# Lab notebook: a nanobody on a DUF2845 domain from *Marinobacterium lutimaris*

The binder, a nanobody of 119 residues, covers a patch of β-strands edged by charged loops. The target is a DUF2845 domain-containing protein, and the stretch shown may be one domain of it.

Target sequence: MKKALSAAIIAASLLAATQAHALRIDKPGGGSVLIDAGDSITKVRNTLGRPTAWDTAKVCKSPTRSSCRGDKAWGTRYQYQANGRTYIIDEYDGIVTQVEVLR

Starting nanobody: QVQLVESGGGLVQAGGSLRLSCAASGSIREIIIMGWYRQAPGKQRELVAAIINSGGTDYADSVKGRFTISRDNAKNTVYLQMNSLKPGDTAVYYCNLKAETPGGIEHYWGQGTQVTVSS

Backbone model:
């Protein structure tokens, strides 16, 4: 299912750019998985399932744990809801390049 | 359950032109990004061009001004018009599709088509 990302999702990503960090995702039944820049988007899907929304966006081409200081290109921005939090995950060419948590 | 079929490759003299096509079929809810990659022997695969639904594009620096990516949304087909070909463009060209399917969002690859540019 495609949903156009709302202006809030796009704006939240711009406003929350300073919050890029590795994420620990708790699994039902115990244990946890770390999602970080550099991970395969397949790992994100296997850990979190389907995103609640996605859209194309100019995303960082290279993994970074901070604001993007390099080139940007057309990739995909995903919104995930888990553990009472909203995550924004940017992906370029199958690789996670940024991970942000929205408050 | 997505299949990509590339066509249009071949042998061409330097300075010539080729047009690659890639048709996508299968259980596709939405195409997110379509693109072309290439890989020469002994080199890493590199992005050549990509296009999104709204028409936004990216190109490798080495092909800007010479190659044009386009798409036909009704046919789920992406094209690469390659002009002013150089021997350095010799590679296997792969179609790539990022698409939403019932099973999720995935990347899909074509079989590759050889482009050989003779001097």
């Amino acid at each position: 299912m495609k949903k156009a990302l709302s202006a809030a999702i796009i704006a939240a990503s711009l406003l929350a750019a300073t919050q890029a960090h590795a994420l620990r995702i708790d699994k039902p039944g115990g244990g946890s998985v770390l999602i970080d820049a550099g991970d395969s988007i397949t790992k994100v899907r296997n850990t979190l399932g389907r995103p609640t929304a996605w859209d194309t966006a100019k995303v960082c081409k290279s993994p970074t744990r901070s604001s993007c200081r390099g080139d940007k290109a057309w990739g995909t921005r995903y919104q995930y809801q888990a553990n009472g939090r909203t995550y924004i995950i940017d992906e370029y060419d199958g690789i996670v390049t940024q991970v942000e948590v929205l408050r | 359950q997505v299949q990509l079929v590339e066509s249009g490759g071949g042998l061409v003299q330097a300075g010539g032109s080729l047009r690659l096509s890639c048709a996508a079929s299968g259980s596709i809810r939405e195409i997110i990004i379509m693109g072309w990659y290439r890989q020469a022997p002994g080199k890493q695969r590199e992005l050549v061009a990509a296009i999104i639904n709204s028409g936004g594009t990216d190109y490798a620096d080495s092909v800007k001004g010479r190659f044009t990516i386009s798409r036909d949304n009704a046919k789920n087909t992406v094209y690469l018009q390659m002009n002013s070909l150089k021997p350095g463009d010799t590679a296997v060209y792969y179609c790539n599709l990022k698409a939403e399917t019932p099973g999720g969002i995935e990347h899909y690859w074509g079989q590759g088509t050889q482009v050989t540019v003779s001097s």

Residues are numbered sequentially along each chain, not by an antibody scheme. Structures and outcomes alike are computed estimates drawn from modelled interfaces; nothing here has been measured.

The middle of the target's patch is largely uncharged: Trp54, Thr56, Ala73, Trp74, Gly75, Thr76 and Tyr78, with Lys58 among them. Around it sit charges of both signs, Arg45 and Arg50 on one hand, Glu91 and Asp93 on the other. In the starting model, three binder isoleucines meet the middle: Ile32 and Ile33 from CDR1, and Ile52 from CDR2. Asp58, also in CDR2, pairs with the target's Lys58, while CDR3 brings Lys98, Glu100 and Ile105.

Each step tests one or two mutations on the baseline, meaning the best design so far. A mutation is carried forward only if the new design is predicted to be better.

## Step 1: threonine in place of Lys98

Lys98 sits in CDR3. In the starting design it hydrogen-bonds to the target's Thr76 and forms a salt bridge with Glu91. Threonine is shorter and uncharged.

The result is a predicted loss, and the baseline stays as it was. Thr98 only grazes Thr76. Nearby, the binder's Tyr37 trades its hydrogen bond to Asp93 for one to Tyr92, and Glu30 loses its contact with Trp54. Probably threonine is too small, and lacks the charge, to replace what lysine does here.

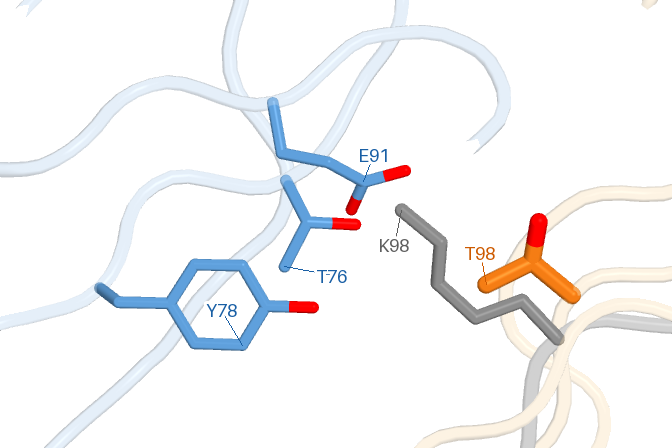
Threonine in place of Lys98, with the old side chain in gray, the new one in orange and the target's Thr76, Tyr78 and Glu91 in blue. Only one of the repeated predictions is pictured each time, with dashes for its possible hydrogen bonds; only those that persist from model to model count as bonds in the text.

## Step 2: valine in place of Arg29, glutamate in place of Asp58

Arg29, in CDR1, lies near the target's Arg50, a like charge. Asp58 does much more: it forms a salt bridge with Lys58, rests against Ala73 and Trp74, and its side chain hydrogen-bonds to the backbone of Trp74. Glutamate keeps the negative charge on a longer side chain.

The modelled interface deteriorates badly, and neither mutation is kept. Neither new side chain can be placed reliably, so the contacts do not explain the loss. Nor can it be divided between the two positions.

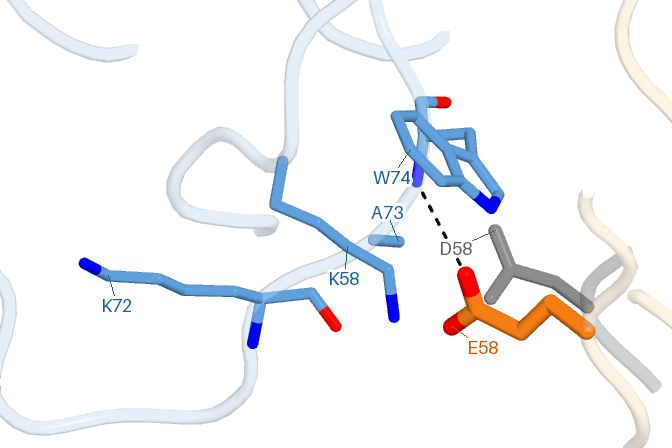
Glutamate in place of Asp58, near the target's Lys58, Lys72, Ala73 and Trp74.

## Step 3: proline in place of Gly56

Gly56 is in CDR2, where it makes only slight contact with the target's Trp74. Proline adds a ring that restricts the backbone.

This is expected to reduce affinity severely; glycine stays. Pro56 has no dependable position in the model. Since Gly56 touches so little, the likelier cause is the loop itself, which may need a shape that proline does not allow.

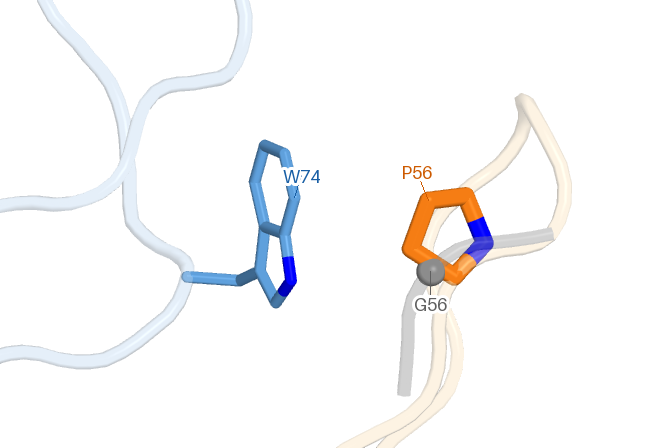
Proline in place of Gly56, beside the target's Trp74.

## Step 4: aspartate in place of Glu100

Glu100, in CDR3, has a side-chain hydrogen bond to the backbone of the target's Met1 and lies against Trp54. Aspartate carries the same charge on a side chain one carbon shorter.

Here there is a predicted gain, and Asp100 joins the baseline. It forms a salt bridge with Arg50, and the backbone of neighbouring Thr101 hydrogen-bonds to Arg50 as well. A plausible reason is that the shorter acid pairs better with this arginine than glutamate does.

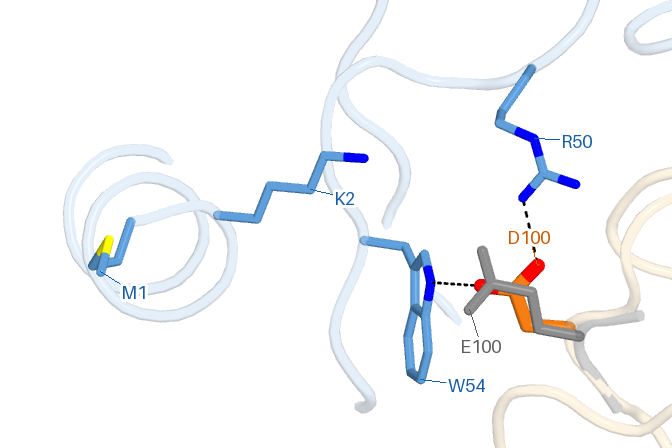
Aspartate in place of Glu100, with the target's Met1, Lys2, Arg50 and Trp54.

## Step 5: tyrosine in place of Ile32

Ile32, in CDR1, rests against the target's Trp54. Tyrosine offers a large aromatic ring with a hydroxyl group.

The computed outcome is much worse, and isoleucine stays. Yet Tyr32 touches more than its predecessor did, reaching Lys3, Trp54 and Thr56, and Lys98 gains a hydrogen bond to Tyr78. Against that, Glu30 leaves Trp54 and the Thr101 backbone loses its bond to Arg50. The ring may simply be too bulky, winning its own contacts at its neighbours' expense.

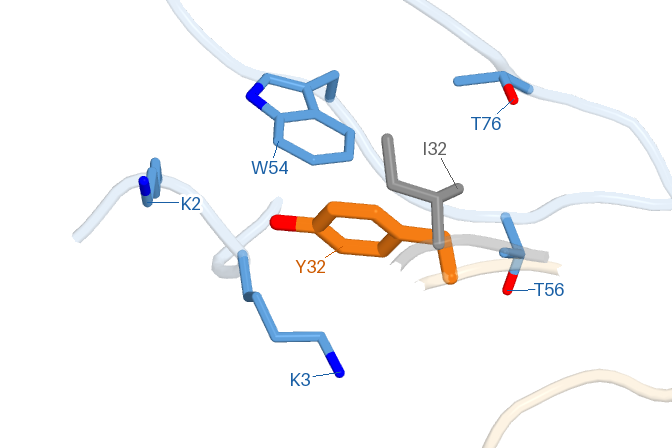
Tyrosine in place of Ile32, among the target's Lys2, Lys3, Trp54, Thr56 and Thr76.

## Step 6: asparagine in place of Gly56

Gly56, still in slight contact with Trp74, now gives way to a polar side chain of moderate size.

The modelled interface deteriorates, though less than it did with proline, and the baseline is unchanged. Asn56 does lie against Trp74, and Lys98 gains contact with Thr76, so the contacts alone would not suggest a loss. One possibility is that any side chain here costs the loop some of glycine's freedom.

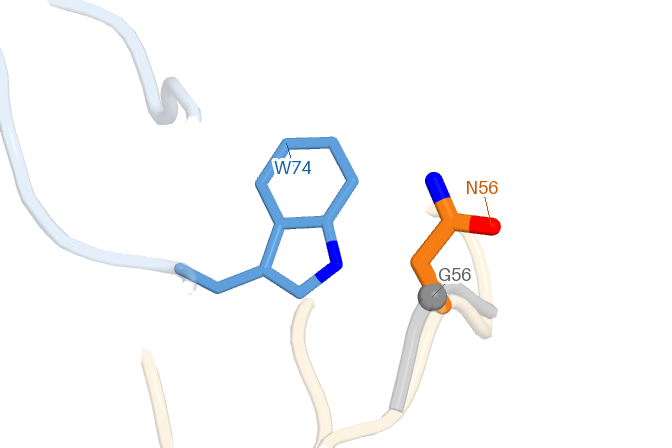
Asparagine in place of Gly56, beside the target's Trp74.

## Step 7: leucine in place of Ile33, glycine in place of Asp58

Ile33, in CDR1, rests against the target's Gly75. Asp58 holds Lys58 and Trp74 as described in step 2. Leucine has the same atoms as isoleucine, branched differently; glycine has no side chain at all.

A large predicted loss follows, and both original residues stay. Neither replacement is placed reliably. Glycine cannot form the salt bridge with Lys58, which probably contributes, but the pair leaves each mutation's share unknown.

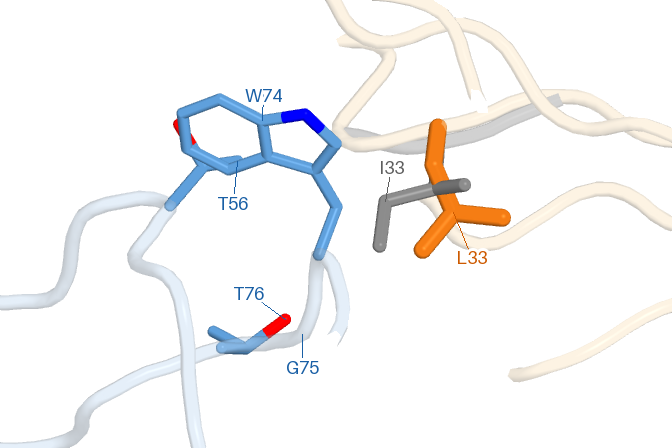
Leucine in place of Ile33, laid onto the earlier design's pose, with the target's Thr56, Trp74, Gly75 and Thr76.

## Step 8: tyrosine in place of Arg29

Arg29 still sits near Arg50 without a favourable contact of its own. Tyrosine removes the like charge and adds an aromatic ring.

The modelled interface holds level, neither improving nor deteriorating noticeably, so arginine stays. Tyr29 rests against the target's Met1. Apparently neither losing the like charge nor gaining this contact matters much to the prediction.

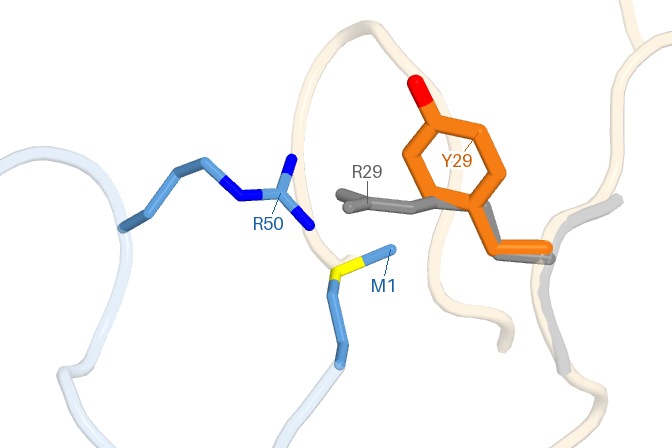
Tyrosine in place of Arg29, near the target's Met1 and Arg50.

## Step 9: leucine in place of Ile32, arginine in place of Asn96

Ile32 meets Trp54. Asn96, in CDR3, has no steady contact with the target. Leucine is a conservative change, whereas arginine brings length and a positive charge.

Together they are expected to enhance affinity, and both enter the baseline beside Asp100. Leu32 lies against Thr56, while Arg96 rests on Asp93 and forms a salt bridge with it. Glu30 loses Trp54, and the Thr101 backbone loses Arg50. The new pairing of opposite charges is an attractive explanation, but the two mutations arrive together and the credit cannot be assigned.

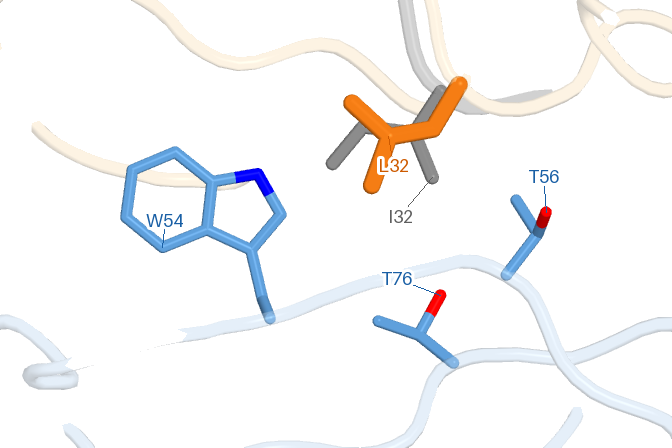
Leucine in place of Ile32, with the target's Trp54, Thr56 and Thr76.

## Step 10: leucine in place of Ile33

This mutation appeared in step 7 with a partner; here it stands alone. Ile33 rests against Gly75.

It brings a large predicted loss, and Ile33 remains. Leu33 gives up Gly75 and makes only marginal contact with Trp74. The size is the same, so the position of the branch is the probable difference.

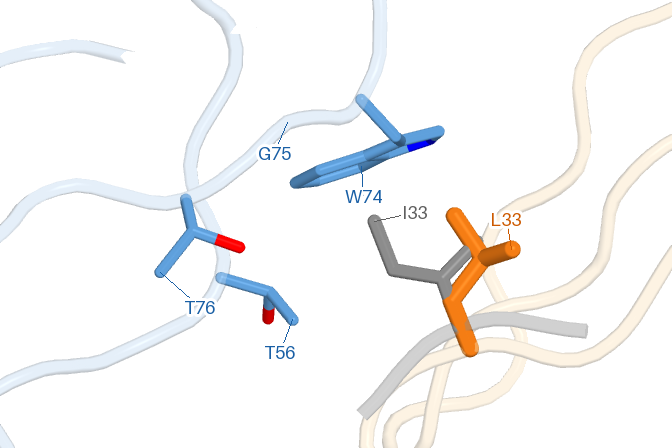
Leucine in place of Ile33, with the target's Thr56, Trp74, Gly75 and Thr76.

## Step 11: histidine in place of Lys98

In the current baseline, Lys98 hydrogen-bonds to Thr76, lies against it and pairs with Glu91. Histidine has a shorter side chain ending in a polar aromatic ring.

The modelled interface improves, and His98 is carried forward with Leu32, Arg96 and Asp100. The salt bridge with Glu91 is gone, but His98 hydrogen-bonds to both Thr76 and Tyr78 and keeps its contact with Thr76. Ile105 also comes to rest against Pro51. Perhaps a ring able to hydrogen-bond suits these two hydroxyl-bearing residues better than lysine's charge does.

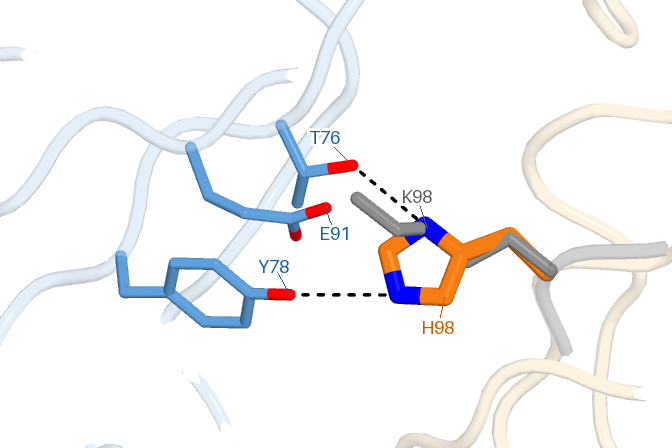
Histidine in place of Lys98, with the target's Thr76, Tyr78 and Glu91.

## Step 12: valine in place of Ile33

Ile33 keeps its contact with Gly75 in the new baseline. Valine has the same branch point but is one carbon smaller.

This too is expected to reduce affinity strongly, and isoleucine stays. Val33 no longer reaches Gly75 and just brushes Thr56, while Arg96 loses some of its contact with Asp93. The missing carbon probably leaves the side chain too small for this spot.

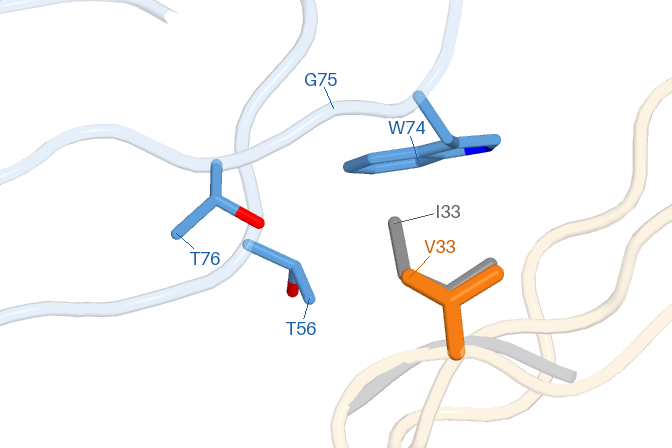
Valine in place of Ile33, with the target's Thr56, Trp74, Gly75 and Thr76.

## Step 13: phenylalanine in place of Asp58, asparagine in place of Arg96

Asp58 pairs with Lys58 and engages Trp74; Arg96 pairs with Asp93. The mutations put a large uncharged ring at the first position and restore the original residue at the second.

The prediction is far worse, and the baseline stands. The binder now sits differently on the target, Phe58 lies against Trp74, and Asn96 makes no steady contact. Both salt bridges are lost, a likely part of the cost, though the shares cannot be separated.

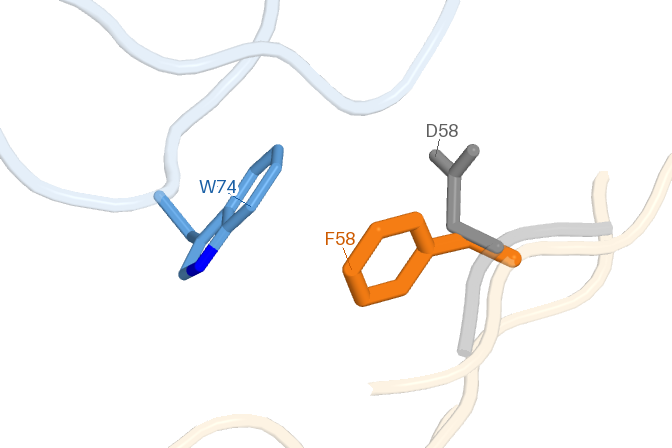
Phenylalanine in place of Asp58, with the old binder laid onto the new pose, beside the target's Trp74.

## Step 14: glutamate in place of Leu32

Leu32 now rests against both Trp54 and Thr56. Glutamate swaps an oily side chain for a charged one.

A severe predicted loss results, and Leu32 stays. Glu32 still touches Thr56 but not Trp54. A negative charge is probably a poor match for a place where leucine meets an aromatic ring.

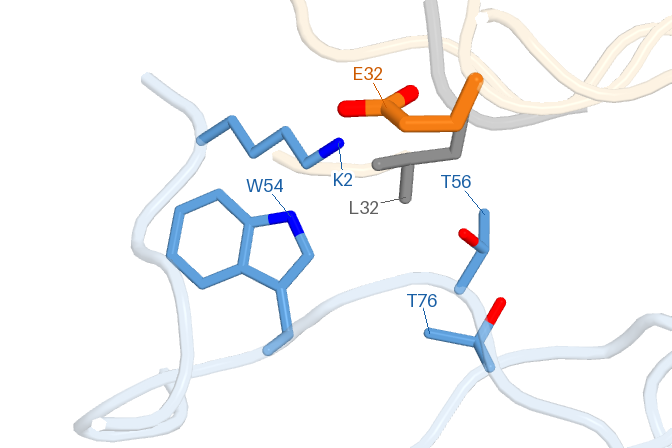
Glutamate in place of Leu32, with the target's Lys2, Trp54, Thr56 and Thr76.

## Step 15: tyrosine in place of Ile105

Ile105, in CDR3, lies against Pro51, Trp54 and Tyr78, and its backbone hydrogen-bonds to Arg45. Tyrosine is larger and aromatic.

The modelled interface deteriorates sharply; isoleucine is retained. Tyr105 shows the same contacts, backbone bond included, so they do not explain the result. Its extra bulk may be hard to accommodate.

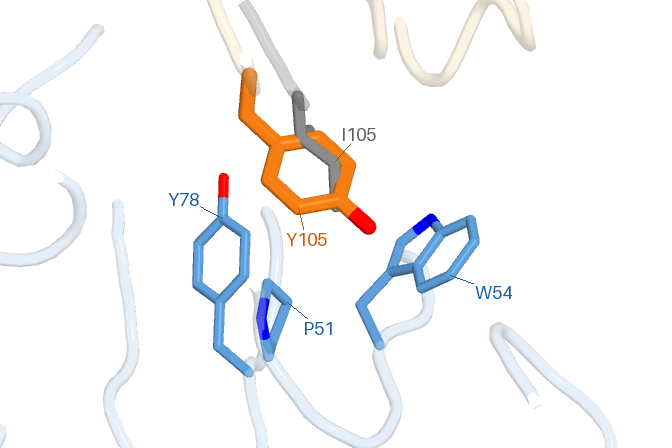
Tyrosine in place of Ile105, with the target's Pro51, Trp54 and Tyr78.

## Step 16: threonine in place of Ile105

The same position now receives a side chain smaller and more polar than isoleucine, whose contacts are those listed in step 15.

Affinity is again expected to fall greatly, and the baseline does not move. Thr105 keeps only Trp54; Pro51, Tyr78 and the backbone bond to Arg45 are lost, and Arg96 loses some contact with Asp93. Threonine likely offers too little oily surface.

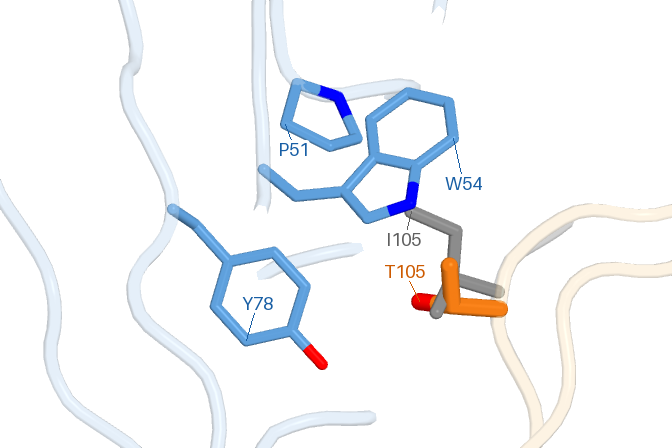
Threonine in place of Ile105, with the target's Pro51, Trp54 and Tyr78.

## Step 17: glycine in place of Asp100

Asp100 forms the salt bridge with Arg50 that appeared in step 4. Glycine removes the side chain.

There is a predicted loss, plain but not among the largest, and Asp100 stays. Gly100 has no steady contact, and a new hydrogen bond from Glu30 to Trp54 does not make up the difference. Losing the charge pair with Arg50 is the simplest explanation.

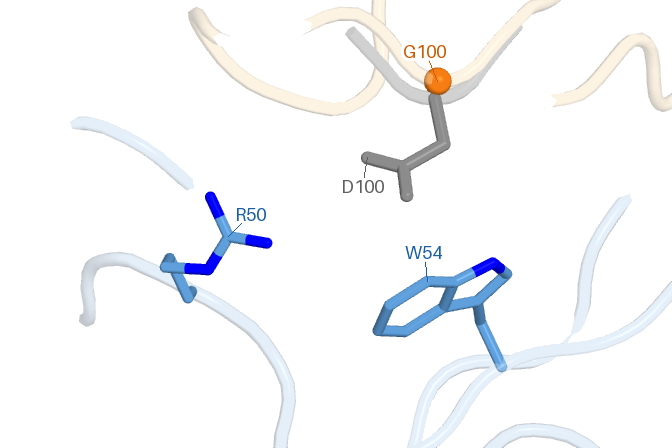
Glycine in place of Asp100, with the target's Arg50 and Trp54.

## Step 18: histidine in place of Arg96

Arg96 rests on Asp93 and forms a salt bridge with it. Histidine is shorter and carries less positive charge at neutral pH.

The computed outcome is essentially unchanged, so arginine stays. His96 makes no steady contact, while Glu30 gains a hydrogen bond to Trp54. The salt bridge with Asp93 may therefore matter less than it appears to, which adds doubt about what drove the gain in step 9.

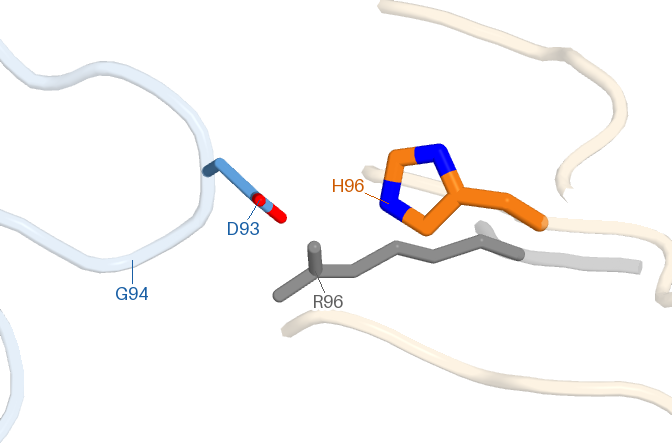
Histidine in place of Arg96, near the target's Asp93 and Gly94.

## Step 19: leucine in place of Ile52

Ile52, in CDR2, rests against Thr56 and Trp74. Leucine again keeps the size and moves the branch.

The predicted loss is large, and isoleucine stays. Leu52 has no reliable placement, so no contacts account for the result. As at position 33, the shape of isoleucine may be what matters.

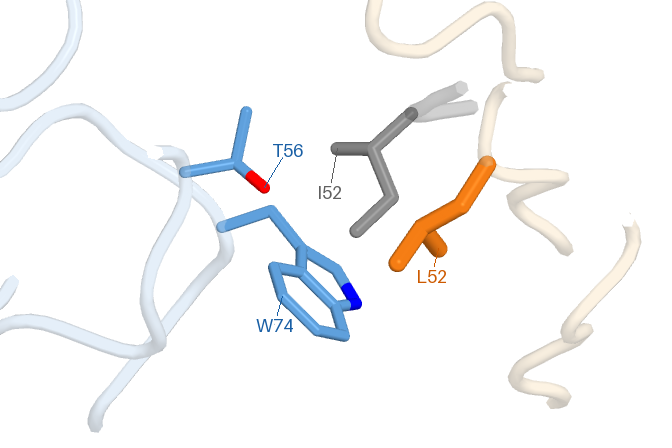
Leucine in place of Ile52, with the target's Thr56 and Trp74.

## The final design

The best design is the baseline from step 11, carrying Leu32, Arg96, His98 and Asp100. It is predicted to be far better than the starting nanobody.

Final nanobody: QVQLVESGGGLVQAGGSLRLSCAASGSIREILIMGWYRQAPGKQRELVAAIINSGGTDYADSVKGRFTISRDNAKNTVYLQMNSLKPGDTAVYYCRLHADTPGGIEHYWGQGTQVTVSS

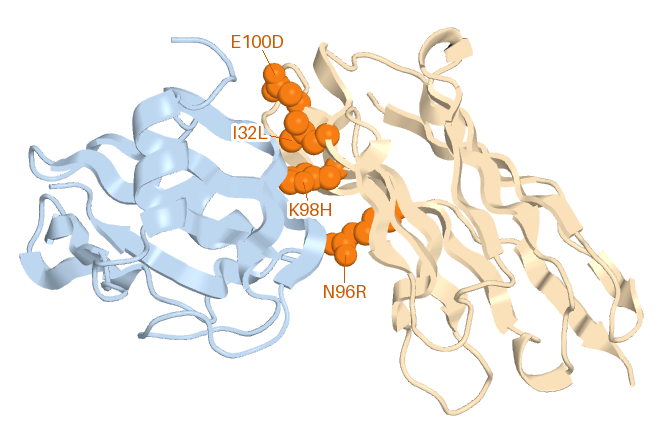
The whole final complex, with the target in pale blue, the binder in pale orange and the side chains that differ from the start as orange spheres.

## What this target wants from a binder

The predictions favor an oily core of exact shape. Isoleucine is best at 33, facing Gly75, where both leucine and valine cost heavily; at 52, against Thr56 and Trp74, where leucine does; and at 105, against Pro51, Trp54 and Tyr78, where tyrosine and threonine both fail. Position 32, facing Trp54 and Thr56, favors a medium-sized oily residue. Tyrosine and glutamate are strongly disfavored there, while leucine's advantage over isoleucine is unproven because it came with Arg96.

Around that core, the predictions favor polar groups matched to their partners. Position 98 does best with histidine, bonded to Thr76 and Tyr78. Position 100 favors aspartate, opposite Arg50, over glutamate or glycine. Asp58 looks important for Lys58 and Trp74, but every replacement there came with a second mutation. Position 96 does equally well with arginine or histidine, and position 29 accepts arginine or tyrosine.

The modelled results advise against filling position 56, where glycine outperforms asparagine and, by more, proline. They also advise against judging a mutation by its contacts alone: Tyr32, Asn56 and Tyr105 all keep or add contacts, yet all are predicted to weaken binding.